Student: What is the target, and where is the site?

Tutor: It is a Streptomyces protein containing a 4-oxalocrotonate tautomerase domain. The site combines helix, strand and loop residues, many of them hydrophobic. All the structures we discuss, and all gains, losses and neutral effects, are computational estimates, not measurements.

Student: Here is the target sequence: MPHFTMRVDEAVLDGTTEPFLQTALTDAVGSVFGPELRALAAVDLIGLPAHRRSVGGKAAEGPYPVVVLSLREGAYHLPHLPDAPARLVAAIGEAVGKVLGARAREQLVITLEGVPEGRSGIAGKLV

And here is the starting minibinder, our first parent: NDDDDDDDDQKFAKRLLKRYEDAKRNLRALIAYFKKLADKDGDDDVRRALKKYQNALDILEAA

One variant has A to I at position 23 and I to V at position 59. In the binder's second helix, A23 has no steady contact; in its third, I59 touches the target's F33, L37, L78, H80 and L81. Does the pair damage binding?

Tutor: It doesn't; predicted binding improves, and this becomes the parent. I23 reaches the target's E36 and L40, while V59 keeps F33, L37 and L78. The binder's L60 loses the target's L37. The larger side chain at 23 may fill a gap, but neither substitution can be credited alone.

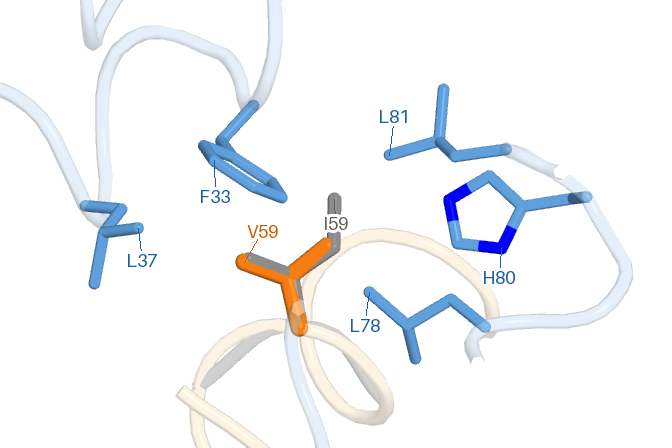
I to V at position 59 near the target's F33, L37, L78, H80 and L81, with the old side chain gray, the new orange and target residues blue. Throughout, dashed lines are the polar contacts of just the one model drawn; the text follows the consensus of the predictions, so the two can differ.

Student: I'm tempted to drop A to P at position 62. The binder's A62 meets the target's G74 and L78 and shares a backbone hydrogen bond with A75. Would I miss a better binder?

Tutor: No, drop it; predicted binding falls steeply. P62 touches the target's E117 instead, and the binder's A63 loses its hydrogen bond to the target's M1. Proline's rigid ring probably distorts a tail that depends on backbone pairing.

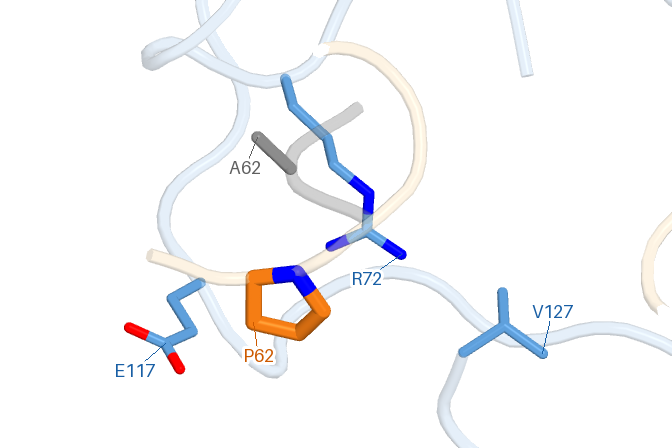
A to P at position 62, with the old binder overlaid on the new pose, near the target's R72, E117 and V127.

Student: The binder's E61 hydrogen-bonds through its backbone to the target's R72. Is binding better after E to L at position 61?

Tutor: Not better; the prediction is about the same. L61 keeps that bond, which suggests the negative charge is dispensable.

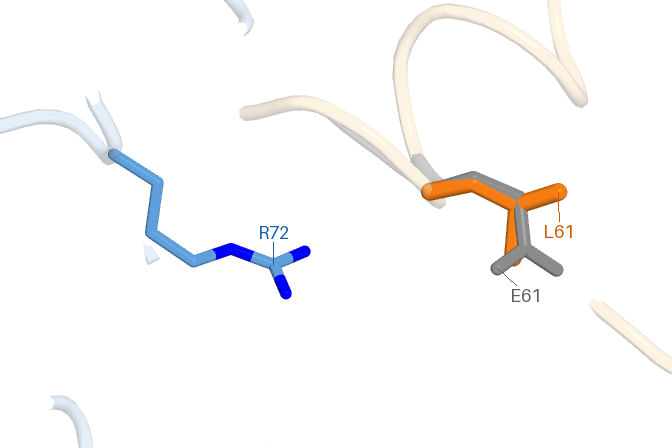
E to L at position 61 beside the target's R72.

Student: Assess whether E to F at position 61, the same backbone partner of R72, damages binding.

Tutor: It does; predicted binding suffers badly. The binder has no reliable placement, so there are no new contacts to interpret. Since leucine is tolerated, the aromatic ring's bulk or shape may be responsible.

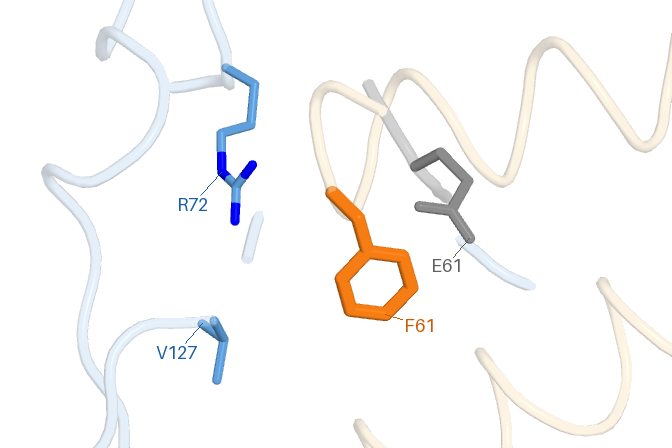
E to F at position 61 with the target's R72 and V127.

Student: Would skipping L to V at position 60 cost me a better binder? L60 touches the target's E36, and its backbone bonds to R72.

Tutor: No, it is predicted to bind about the same. V60 keeps both interactions, so a shorter aliphatic side chain seems sufficient.

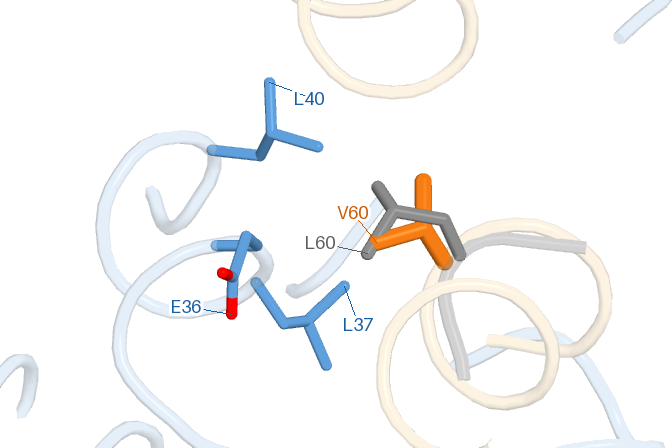
L to V at position 60 near the target's E36, L37 and L40.

Student: Take L to I at position 17 with I to L at position 23. L17 lies against the target's I122, A123 and K125, and I23 against E36 and L40. Is binding better?

Tutor: No, it is predicted to be worse. L23 keeps its partners, but I17 retains only I122. The binder's L16 and Y20 lose the target's I122 and M1 respectively, although L60 regains L37. Branching close to the backbone may suit position 17 poorly, but the two effects aren't separated.

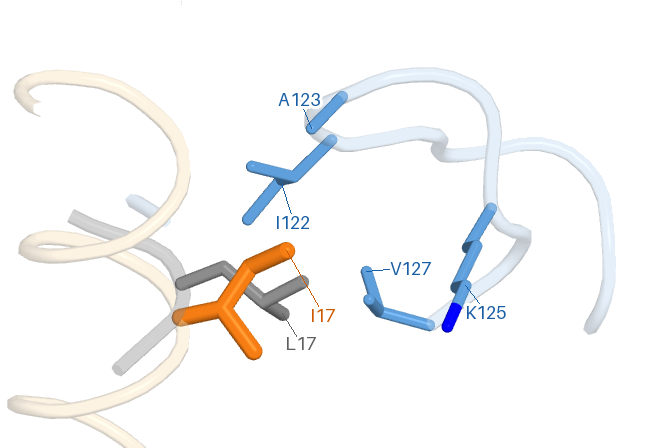
L to I at position 17 near the target's I122, A123, K125 and V127.

Student: Does A to M at position 49 do damage? That third-helix alanine has no lasting target contact.

Tutor: It doesn't; computed binding is stable. Methionine finds no steady partner either, so the extra length apparently offers the interface nothing.

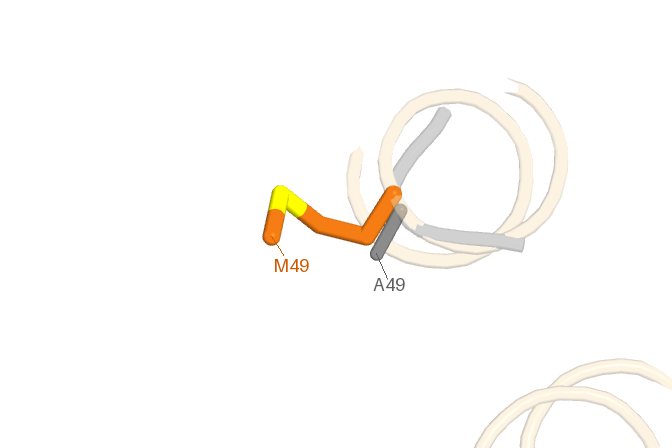
A to M at position 49, with no target residue close enough to draw.

Student: I'm tempted to drop F to P at position 12, in the second helix, where F12 makes no steady target contact. Would I miss a better binder?

Tutor: Yes, keep it; it is predicted to bind better and becomes the parent. P12 has no steady contact itself, but the binder's L16 gains the target's L40, and L60 recovers L37. Proline may reshape this part of the helix and reseat the binder, though the contacts don't establish how.

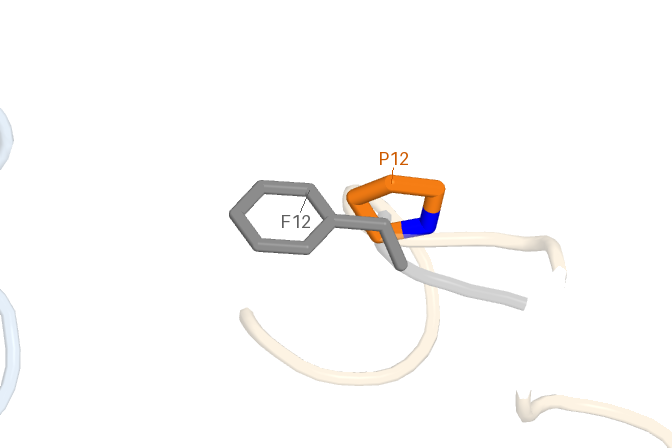
F to P at position 12, with no target residue close enough to draw.

Student: Is binding better after K to R at position 14 plus L to V at position 60? K14 grazes the target's A123; L60 now touches E36 and L37 and bonds to R72.

Tutor: Not better; essentially unchanged in the prediction. R14 still grazes A123, V60 gives up L37, and the binder's R19 adds packing with the target's A39. Position 60 again seems to tolerate valine.

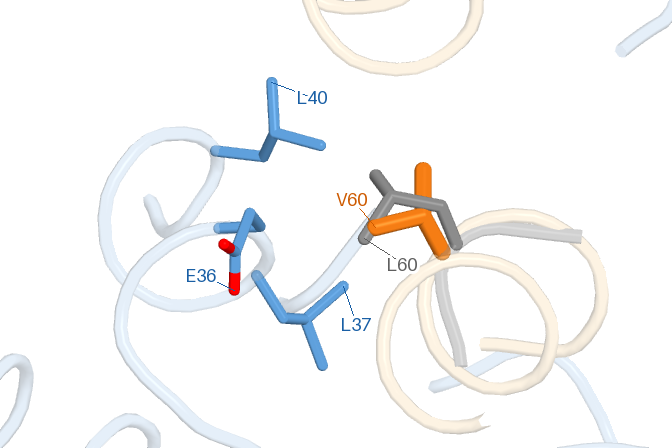
L to V at position 60 beside the target's E36, L37 and L40.

Student: Assess whether D to N at position 3 with E to L at position 61 hurts. First-helix D3 has no steady contact, and E61 has its backbone bond to the target's R72.

Tutor: It doesn't; modelled binding holds. N3 stays off the interface, L61 preserves the bond, and the binder's R19 again rests against the target's A39. A main-chain bond can evidently outlast this side-chain swap.

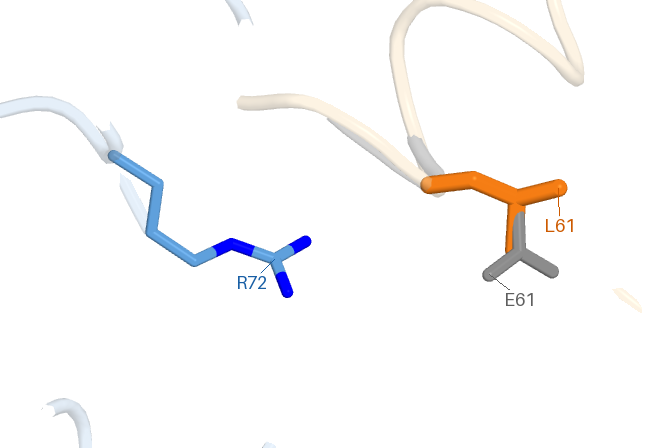
E to L at position 61 next to the target's R72.

Student: Would I lose a better binder by dropping N to S at position 1 with K to R at position 14? N1 has no steady partner, and K14 only brushes the target's A123.

Tutor: No, predicted binding is about the same. S1 remains unengaged. R14 sits more firmly against A123, but that contact seems too peripheral to matter.

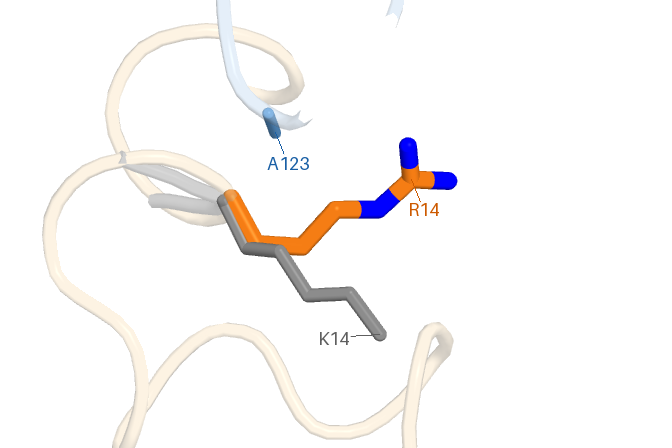
K to R at position 14 beside the target's A123.

Student: Consider L to P at position 16 with A to V at position 63. L16 touches the target's L40 and I122. A63, the binder's last residue, meets L37 and A75 and makes backbone hydrogen bonds with M1 and R72. Better or not?

Tutor: Not; the prediction is far worse. P16 merely skims M1 and I122. V63 keeps similar contacts and adds L71, but the binder's L60 loses its bond to the target's R72, and A13 loses A123. Proline may disrupt a contacting helical turn, valine may crowd the tail, or both.

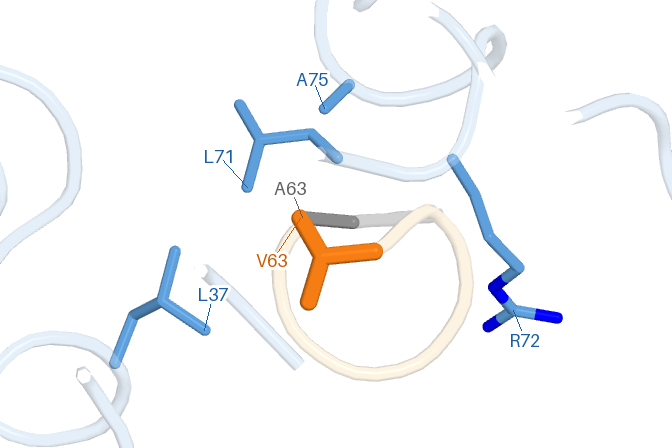
A to V at position 63 among the target's L37, L71, R72 and A75.

Student: Does K to R at position 14 with D to T at position 41 damage binding? K14 just reaches the target's A123, while second-helix D41 has no steady contact.

Tutor: It doesn't; predicted binding is steady. R14 again settles against A123 without evident benefit, and T41 stays out of the interface.

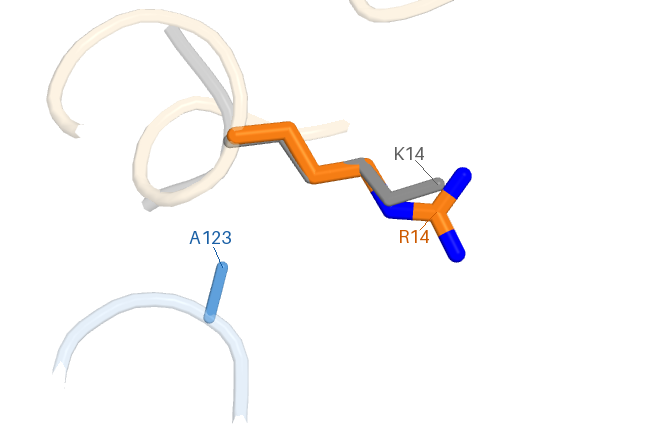
K to R at position 14 with the target's A123.

Student: What about dropping N to S at position 1 on its own, given that N1 has no steady contact? Would I miss anything?

Tutor: No, expect about the same binding. Serine doesn't engage the target either, which probably explains the indifference.

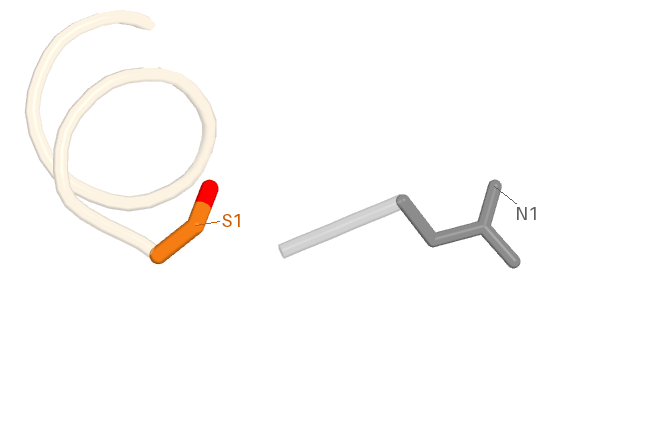
N to S at position 1, with the old binder overlaid on the new pose and no target residue close enough to draw.

Student: The binder's third-helix N55 touches the target's H80. Is binding better after N to E at position 55?

Tutor: Not better; the estimate is about level. E55 keeps that contact, and the added charge brings no apparent advantage.

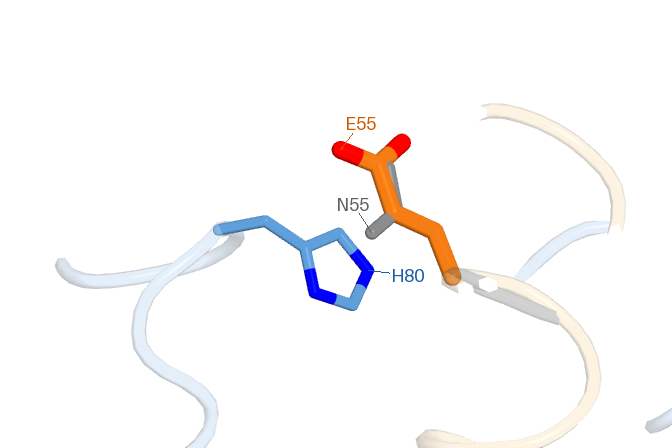
N to E at position 55 beside the target's H80.

Student: Assess whether L to K at position 17 with L to F at position 60 is damaging. L17 meets the target's I122 and K125; L60 meets E36 and L37 and bonds to R72.

Tutor: It is; predicted binding drops sharply. K17 trades K125 for A123, and F60 trades L37 for L40 while keeping the bond. The binder's Y20 shifts from the target's M1 to I122, and A13 loses A123. Positive charge near K125 or aromatic bulk at 60 could each be responsible.

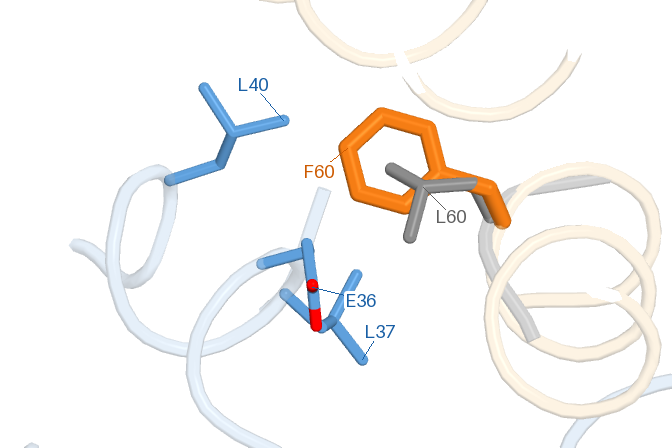
L to F at position 60 near the target's E36, L37 and L40.

Student: I'm tempted to drop E to R at position 61 with A to Y at position 63. Both old residues bond through backbone to the target's R72, and A63 also bonds to M1 and touches L37 and A75. Would I miss a better binder?

Tutor: No, drop it; predicted binding is much weaker. Both keep a bond to R72, but Y63 leaves A75 and spreads across M1, P2, L37 and L40. The binder's L60 loses its bond to the target's R72, and Y20 loses M1. Tyrosine may be too large, or arginine unwelcome near R72; the pairing leaves that open.

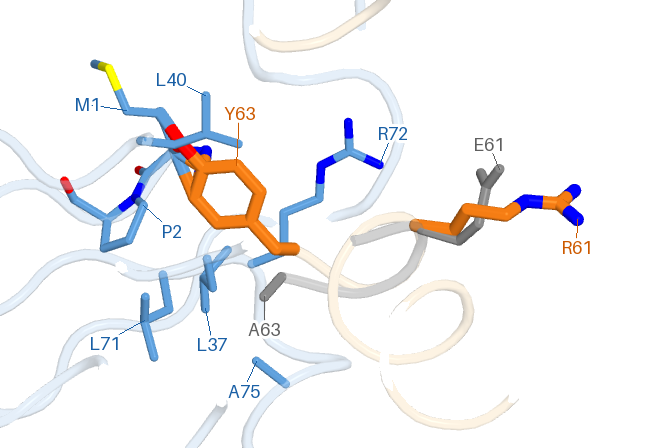
A to Y at position 63 and E to R at position 61 among the target's M1, P2, L37, L40, L71, R72 and A75.

Student: Which design is best overall?

Tutor: The one with F to P at position 12, A to I at position 23 and I to V at position 59. It is predicted to bind better than the start, with a confidently modelled interface: NDDDDDDDDQKPAKRLLKRYEDIKRNLRALIAYFKKLADKDGDDDVRRALKKYQNALDVLEAA

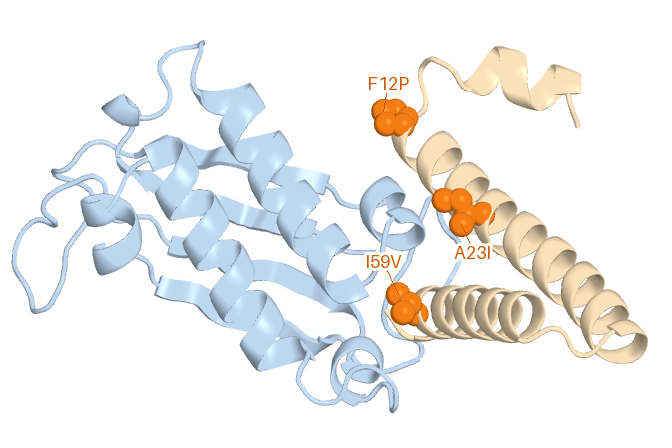
The final complex, with the target pale blue, the binder pale orange and side chains that differ from the start as orange spheres.

Student: So what does this target want from a binder?

Tutor: The predictions favor a compact tail at binder positions 60 to 63, whose backbone hydrogen-bonds to the target's M1, R72 and A75. That means alanine at 62 and 63, glutamate or leucine at 61, and leucine or valine at 60. Just before it, V59 covers the target's hydrophobic F33, L37 and L78.

On the second helix, they favor leucines at 16 and 17 against the target's I122, and isoleucine at 23 against E36 and L40. The binder's R19 and Y20 hydrogen-bond to the target's A39 and R72 respectively, though neither is varied. Proline at 12 seems to help indirectly, while the swaps at 1, 3, 14, 41, 49 and 55 show little effect.

They disfavor proline at 62 and phenylalanine at 61. Proline at 16, isoleucine or lysine at 17, leucine at 23, phenylalanine at 60, arginine at 61 and larger residues at 63 are also suspect, but only on the evidence of paired substitutions.